Reshaping a minibinder against a mycobacterial cell entry protein

The surface this binder covers is a broad patch where helices meet strands, lined with oily side chains and bordered by polar loops. It belongs to a mammalian cell entry protein from Mycobacteroides, possibly just one domain of it. The binder has 65 residues and rests against the patch with two helices joined by a loop. All the structures are computed, and every verdict on binding comes from prediction rather than measurement.

The target sequence is: MIAVVALVLSVLVITGHHRQVARDRYDARVLDTAVTWVDALVNMKKDNIDASVQTLQDGTAGQLSDHLGEMIAGVVKLARTVDADAAGEIDSVAIDRRGAKIPGEDIGLPSVERIDRVMVVATSVTRDVNASAKVNQWHLRLAVSKVGDQLLVTGLELL

The starting binder is: DEEEEEEDKKEKELEERKKFLEKFKKIYDEFKEKFENKEFSDSFQSLFQIFVQILKSFIEVLAER

Predicted complex (target, then binder):
């Protein structure tokens, strides 16, 4: 009787520890997904536009991916035309809601396993010779969705 | 005359800059017109606003160049 109880308790403790480690690693993937995507968004300039567009397109899915595809051609055209220096920085990132089911939102994906909501604050500075620096600061809320083994940005809200 | 040649060079550079800025602004205006009046999801509106702000920053630094 005592040996069985000790075995059960040991399994419960070990299982709980493994679940916490897995949760912490998953949260890190969610944050990394959001940071990587927003970093590409706020750093677009002539020298990196092709890589930035690929990061943005590969990291998004659903209706947001369609919207990005509609708009990105114009942005690419202008970024290639302008030889200005742009530098972006992620000021803060935090998971706002884990495992959210957001009622009424349609991301256009039938196979989403989980959605996490991430808050990102980012700053972009655009510079050029003899020009005043132009500063943009954004407060963003992203939906990061698990689709198969991938984490993809499927929602974006400018606050 | 070096003074006349330098003035002609400045006039040509100013004209080329004006043409470049006009081309850039035309592309920006076409982008805004294409998407400004569409009925939007929240994500579409947010992405549109971010891109407009980025492009506006590019236009503003070019205008000061």
């Amino acid at each position: 009787m005592i040996a069985v109880v000790a075995l059960v308790l040991s399994v419960l403790v070990i299982t709980g520890h493994h679940r916490q480690v897995a949760r912490d690693r998953y949260d890190a993937r969610v944050l990394d997904t959001a940071v990587t995507w927003v970093d590409a968004l706020v750093n677009m300039k002539k020298d990196n536009i092709d890589a930035s567009v690929q990061t943005l397109q590969d990291g998004t899915a659903g209706q947001l991916s369609d919207h990005l595809g509609e708009m990105i051609a114009g942005v690419v055209k202008l970024a290639r035309t302008v030889d200005a220096d742009a530098a972006g920085e992620i000021d803060s990132v935090a998971i706002d809601r884990r495992g959210a089911k957001i009622p009424g939102e349609d991301i256009g994906l039938p196979s989403v396993e989980r959605i996490d909501r991430v808050m990102v604050v980012a700053t972009s500075v655009t510079r050029d010779v003899n020009a005043s620096a132009k500063v943009n600061q954004w407060h963003l809320r992203l939906a990061v969705s698990k689709v198969g083994d991938q984490l993809l940005v499927t929602g974006l809200e400018l606050l | 005359d070096e003074e006349e040649e330098e003035e002609d060079k400045k006039e040509k550079e100013l004209e080329e800059r004006k043409k470049f800025l006009e081309k850039f602004k035309k592309i920006y205006d076409e982008f805004k017109e294409k998407f400004e009046n569409k009925e939007f999801s929240d994500s579409f509106q947010s992405l549109f606003q971010i891109f407009v702000q980025i492009l506006k920053s590019f236009i503003e630094v070019l205008a000061e160049r």

The binder's first helix lies along the target helix bearing Met71, Val75 and Leu78, while its second reaches across to the strands bearing Trp138 and Leu156. Each round mutates the best design so far and is judged against it.

Does Tyr28Ile together with Leu55Tyr enhance binding? No, it reduces predicted binding. Position 28, in the first helix, goes from grazing target Leu78 to having no steady contact. In the second helix, Tyr55 keeps the leucine's packing on target Val75 and Leu78, adds Gly74 and hydrogen bonds to the backbone of Met71. Meanwhile, binder Ser41 loses its hydrogen bond to target His67. The ring may be too bulky here, but either mutation could be responsible, and both are dropped.

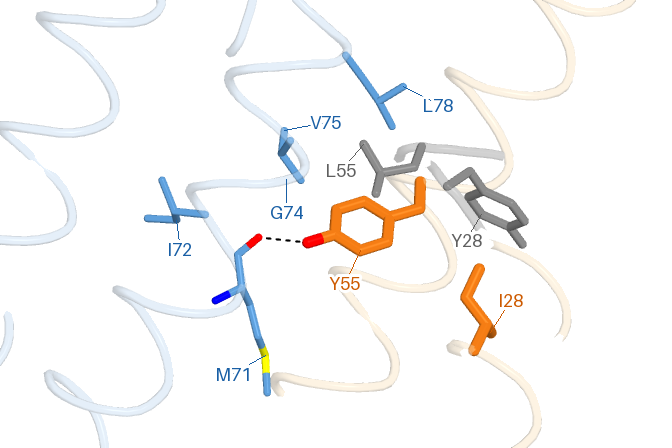
Leu55Tyr and Tyr28Ile near target Met71, Gly74, Val75 and Leu78, with old side chains in gray, new ones in orange and target residues in blue. Dashes in these pictures mark polar contacts in a single prediction; the description keeps to bonds found in a majority of the models.

True or false: Ser57Ala changes binding very little. False; predicted binding improves. This second-helix serine packs on target Thr126 and hydrogen bonds to Asn136. Alanine keeps the packing, and the backbone of binder Gln53 takes over as Asn136's partner. Alanine also favors a helix more than serine does, which may explain the gain. Ala57 is carried forward.

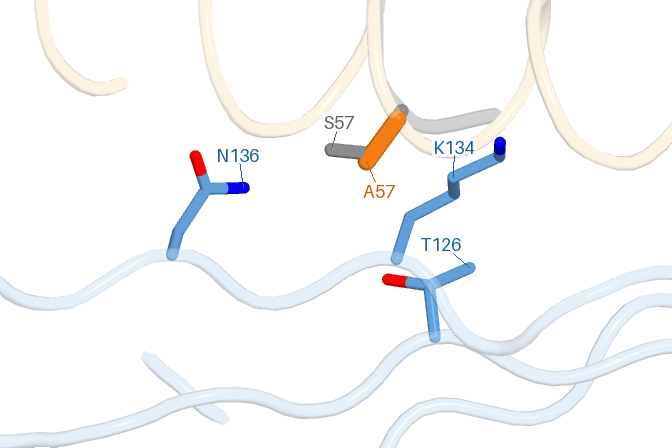
Ser57Ala beside target Thr126, Lys134 and Asn136.

Do Phe51Asn and Arg65Tyr damage the interface? Yes, predicted binding suffers badly, and the binder no longer settles convincingly on the target. Phe51, midway along the second helix, had nestled among target Leu41, Met44, Leu68, Met71 and Val75. Arg65, at the chain's end, had formed a salt bridge with target Asp128. A small polar amide in that oily pocket is the likelier culprit, though the two are not tested separately. Neither stays.

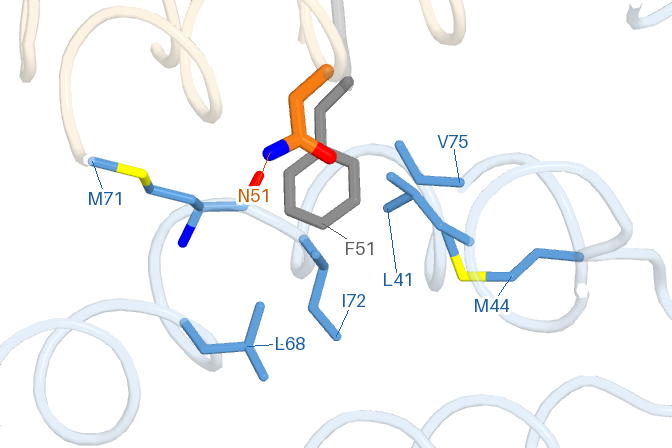
Phe51Asn among target Leu41, Met44, Leu68, Met71 and Val75.

Does combining Ser43Arg and Gln49Ile strengthen binding? No, the modelled binding weakens. Ser43, at the start of the second helix, hydrogen bonds to the backbone of target Leu156. Arginine reaches instead for the target's Asp106 backbone and Ile107, while Ile49, further along, packs on target Leu158, which glutamine only brushed. Binder Ser46 also loses its packing on Leu156. A short side chain may suit the close approach to this strand better, and the pair is set aside.

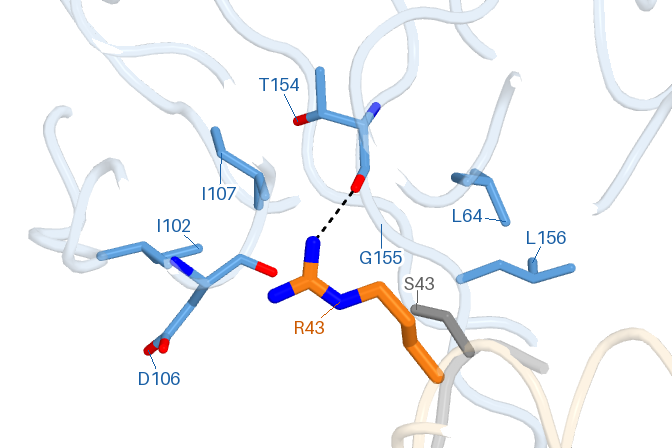
Ser43Arg with target Asp106, Ile107, Gly155 and Leu156.

True or false: Phe31Tyr with Gln49Ser makes little difference. False; binding is predicted to deteriorate. Phe31, in the first helix, lies on target Met71, Gly74 and Val75. Tyrosine adds a hydrogen bond to the Met71 backbone but lets go of Val75, while position 49 remains marginal to target Leu158. The hydroxyl may pull the ring from its nonpolar seat, although the serine could contribute too. Both are discarded.

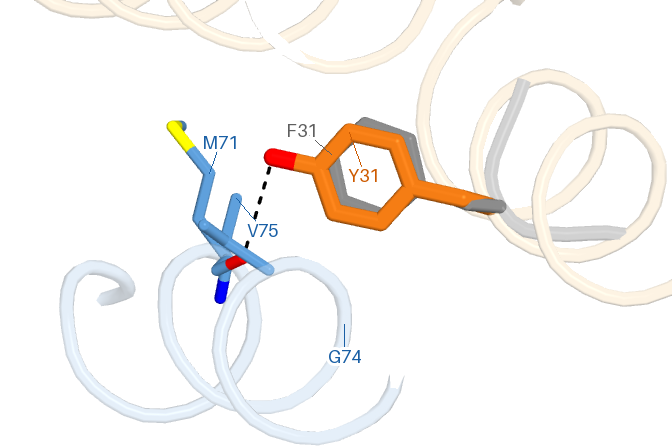
Phe31Tyr against target Met71, Gly74 and Val75.

Does Gln53Phe harm the interface? Yes, predicted binding suffers. In the second helix, Gln53 both packs on target Trp138 and hydrogen bonds to it, and its backbone bonds to Asn136. Phenylalanine retains only the packing. This spot seems to reward a side chain that can pair with the tryptophan's polar nitrogen, so glutamine stays.

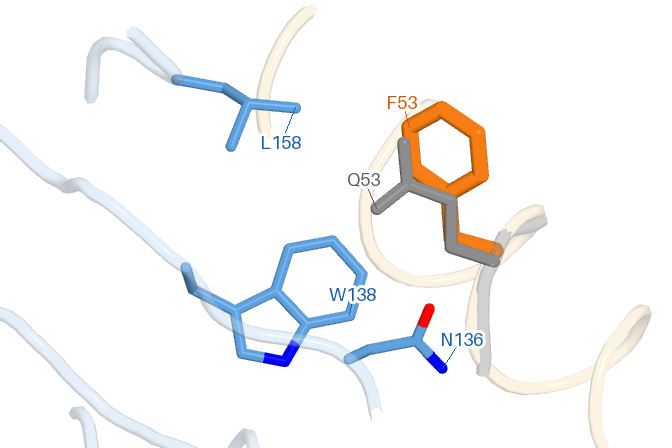
Gln53Phe next to target Asn136, Trp138 and Leu158.

Does Leu47Phe enhance binding? No, computed binding falls. This second-helix leucine sits among target His67, Leu68, Met71 and Leu156. The ring reaches further, to Trp37 and Leu41, but leaves His67, and neighboring binder Phe51 loses touch with Leu68. The larger residue may be crowding a core that already fits, and leucine is retained.

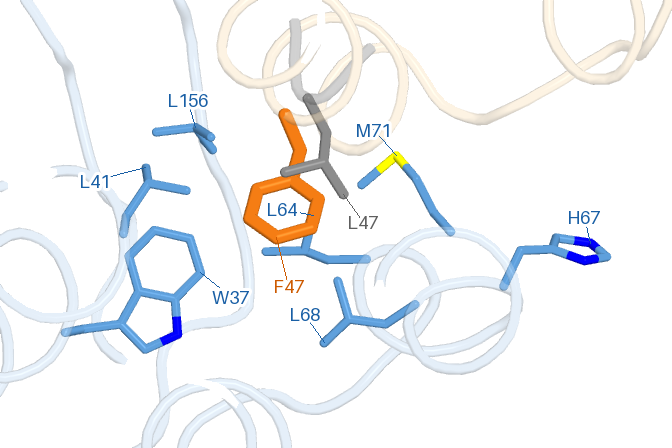
Leu47Phe among target Trp37, Leu41, His67, Leu68, Met71 and Leu156.

True or false: Lys38Arg plus Leu55Met leaves binding much as it is. False; the prediction improves. In the connecting loop, Lys38 hardly reaches target Glu70, whereas arginine forms a salt bridge with it. Met55 keeps the packing on target Val75 and Leu78 and adds Gly74. Arginine's broad charged tip and methionine's flexibility could each help, and both join the best design so far.

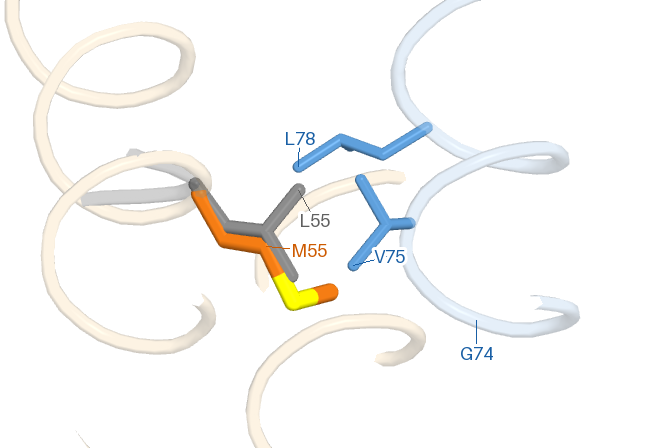
Leu55Met against target Gly74, Val75 and Leu78.

Do Arg38Lys and Arg65Gln damage the interface? Yes, binding is expected to suffer. Lysine in the loop makes no lasting contact, so the bridge to target Glu70 disappears. At the chain's end, glutamine still packs on target Asp128 but offers a neutral hydrogen bond in place of a salt bridge. Losing charge pairing at both edges is a plausible cause, and the arginines remain.

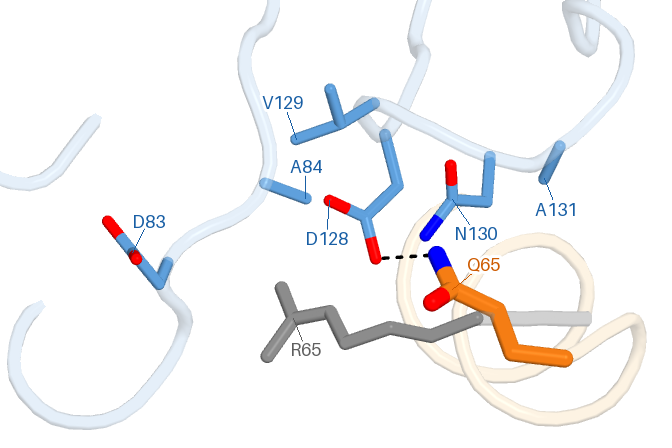
Arg65Gln near target Asp83, Asp128 and Ala131.

Does Ile50Glu enhance binding? No, it sharply reduces predicted binding, leaving no dependable bound arrangement. From the second helix, Ile50 fits between target Leu41, Trp138, Leu156 and Leu158. Glutamate there would have to shed water with no positive partner among those residues, which probably explains the collapse. Isoleucine stays.

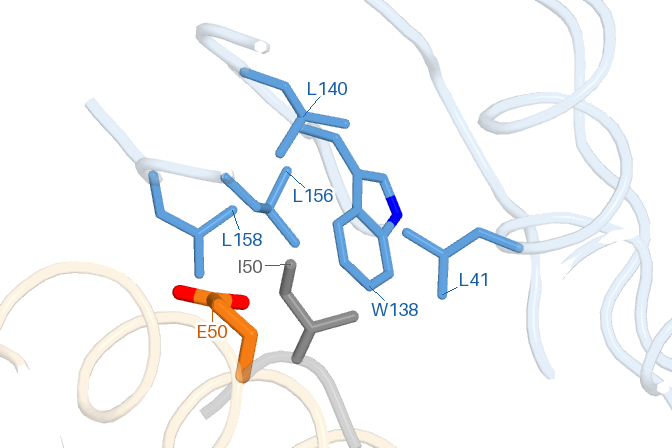
Ile50Glu surrounded by target Leu41, Trp138, Leu156 and Leu158.

True or false: Phe35Arg with Phe58Asn barely affects binding. False; modelled binding deteriorates. Phe35, late in the first helix, packs on target Glu70 and Met71, but arginine finds no stable partner despite the nearby acid. In the second helix, Phe58 touches target Val82, Ala84, Ala86 and Thr126, while asparagine touches Leu78 and Val82. Binder Phe24 and Ile27 lose packing as well. The blame cannot be divided between the mutations, and neither is kept.

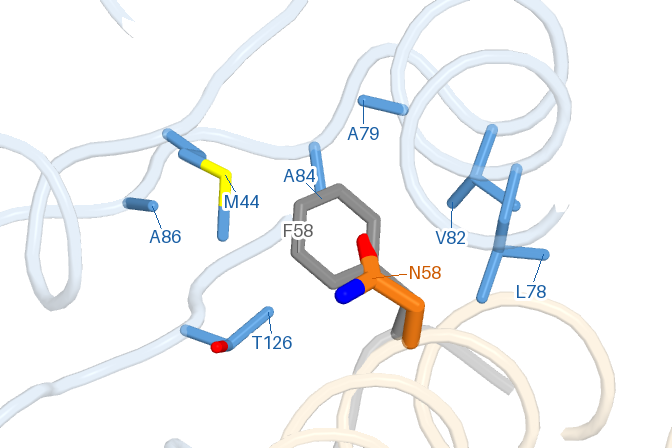
Phe58Asn near target Leu78, Val82, Ala84, Ala86 and Thr126.

Does Phe44Ile hurt the interface? No, predicted binding holds about level. Early in the second helix, Phe44 packs on target His67 and Met71. Isoleucine shifts to Gln63, Leu64 and His67, while binder Phe40 moves onto His67 and Met71. The loop's ring apparently compensates for the one removed. With no clear gain, the best design so far is unchanged.

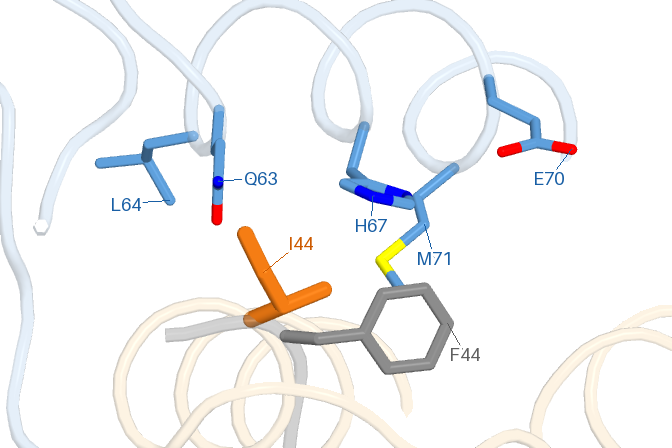
Phe44Ile beside target Gln63, Leu64, His67 and Met71.

Does pairing Phe24Leu with Phe44Ser enhance binding? Yes, predicted binding strengthens. In the first helix, Leu24 keeps target Thr81 and Val82 but gives up Leu78. Ser44 packs on target His67 and hydrogen bonds to it, and binder Phe40 again covers His67 and Met71. Serine may supply a polar partner while leaving room for that ring, though its share of the gain is not isolated. Both mutations go forward.

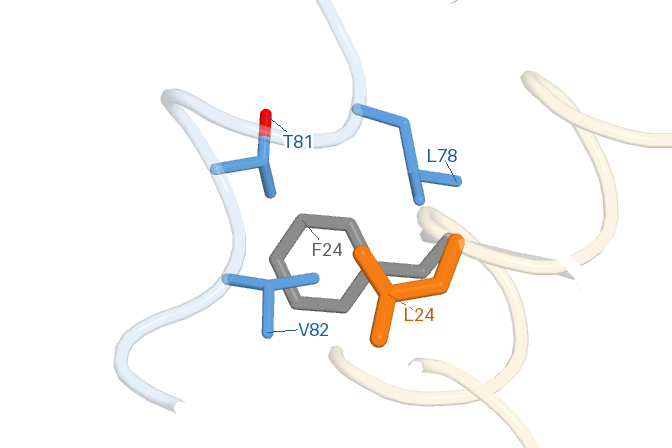
Phe24Leu near target Leu78, Thr81 and Val82.

True or false: Phe58Ala changes binding very little. False; computed binding improves. The ring now spans target Leu78, Val82, Ala84 and Thr126, and alanine keeps only Val82. Elsewhere, binder Gln53 regains its hydrogen bond to target Trp138, Met55 regains Val75 and Phe31 picks up Gly74, though some other packing is lost. Less bulk may let the helices seat better. Asparagine was also smaller, but it was polar and came with another mutation. Ala58 is kept.

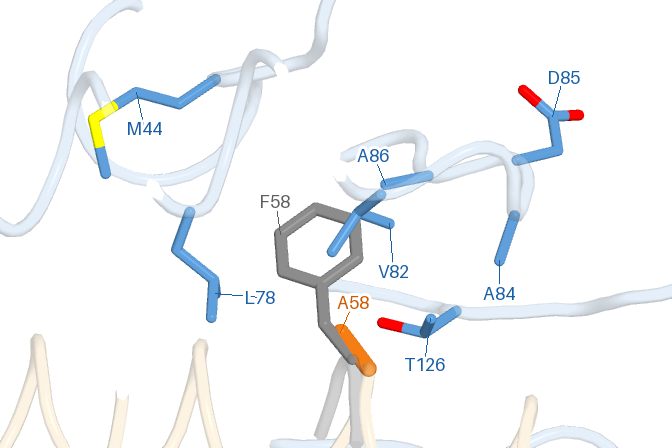
Phe58Ala with target Leu78, Val82, Ala84 and Thr126.

Does Met55Ile damage the interface? Yes, predicted binding suffers. Methionine packs on target Val75 and Leu78, but isoleucine reaches only Leu78. Being shorter and branched near the backbone, it probably follows the target helix less easily. Methionine stays.

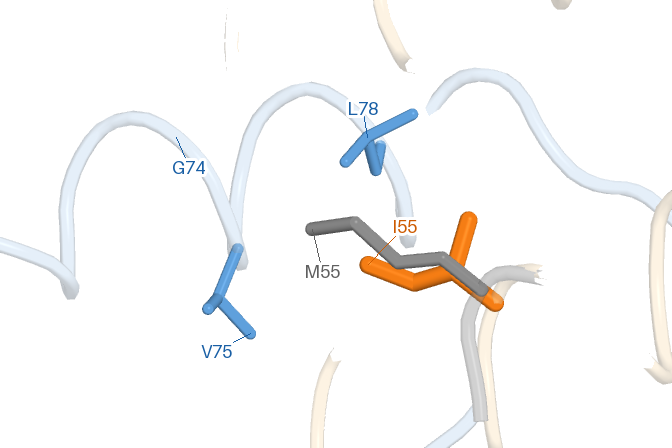
Met55Ile facing target Gly74, Val75 and Leu78.

Does Lys23His with Leu24Phe enhance binding? No, it lowers predicted binding. In the first helix, Lys23 packs on target Thr81, which histidine only skims. Phe24 extends the leucine's contact with Thr81 to target Leu78 and Val82, but binder Leu62 loses target Ala84, and Arg65 loses a salt bridge to Asp83. The ring may disturb this end of the interface, though histidine could also be responsible. Both are dropped.

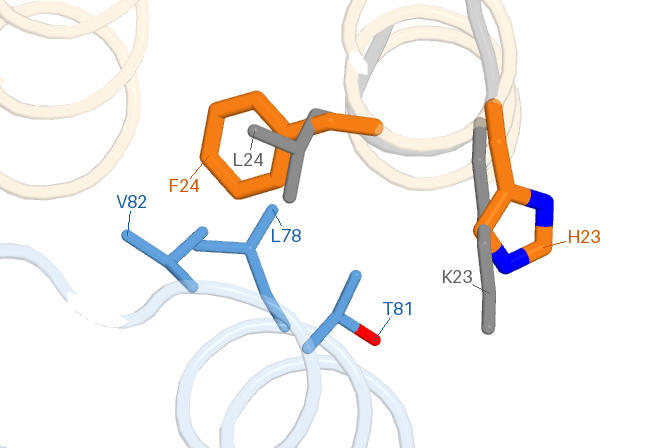
Leu24Phe and Lys23His near target Leu78, Thr81 and Val82.

The best design overall carries Phe24Leu, Lys38Arg, Phe44Ser, Leu55Met, Ser57Ala and Phe58Ala. It is predicted to bind far better than the starting design, with a confidently modelled interface.

Its sequence is: DEEEEEEDKKEKELEERKKFLEKLKKIYDEFKEKFENREFSDSSQSLFQIFVQIMKAAIEVLAER

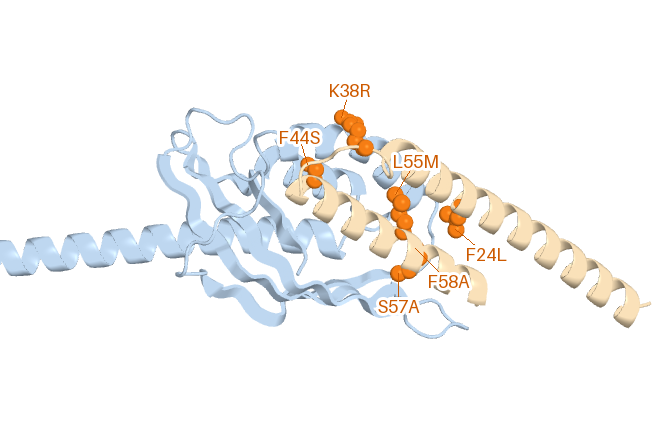
The final complex, with the target in pale blue, the binder in pale orange and the side chains that differ from the start as orange spheres.

For this target, the predictions favor a well-fitted hydrophobic core. Binder Leu47, Ile50 and Phe51 fill the region around target Leu41, Leu68, Met71 and Trp138, with the clearest evidence for keeping position 50 nonpolar. Binder Phe31, Phe35 and a flexible Met55 cover the target helix from Glu70 to Leu78. Around them, small residues do well: alanine at binder positions 57 and 58 and, as a pair, leucine at 24 and serine at 44.

At the rim, the favored designs place binder Gln53 against target Trp138, Ser43 and Ser46 against the backbone of Leu156 and Leu158, and Ser44 against His67. Arginines at binder positions 38 and 65 meet target Glu70, Asp83 and Asp128. The predictions argue against charged or polar groups in the core, aromatic rings at 47, 53 or 58, and isoleucine at 55. Extra contacts from one side chain are no guarantee of better predicted binding, so look at what its neighbors lose as well.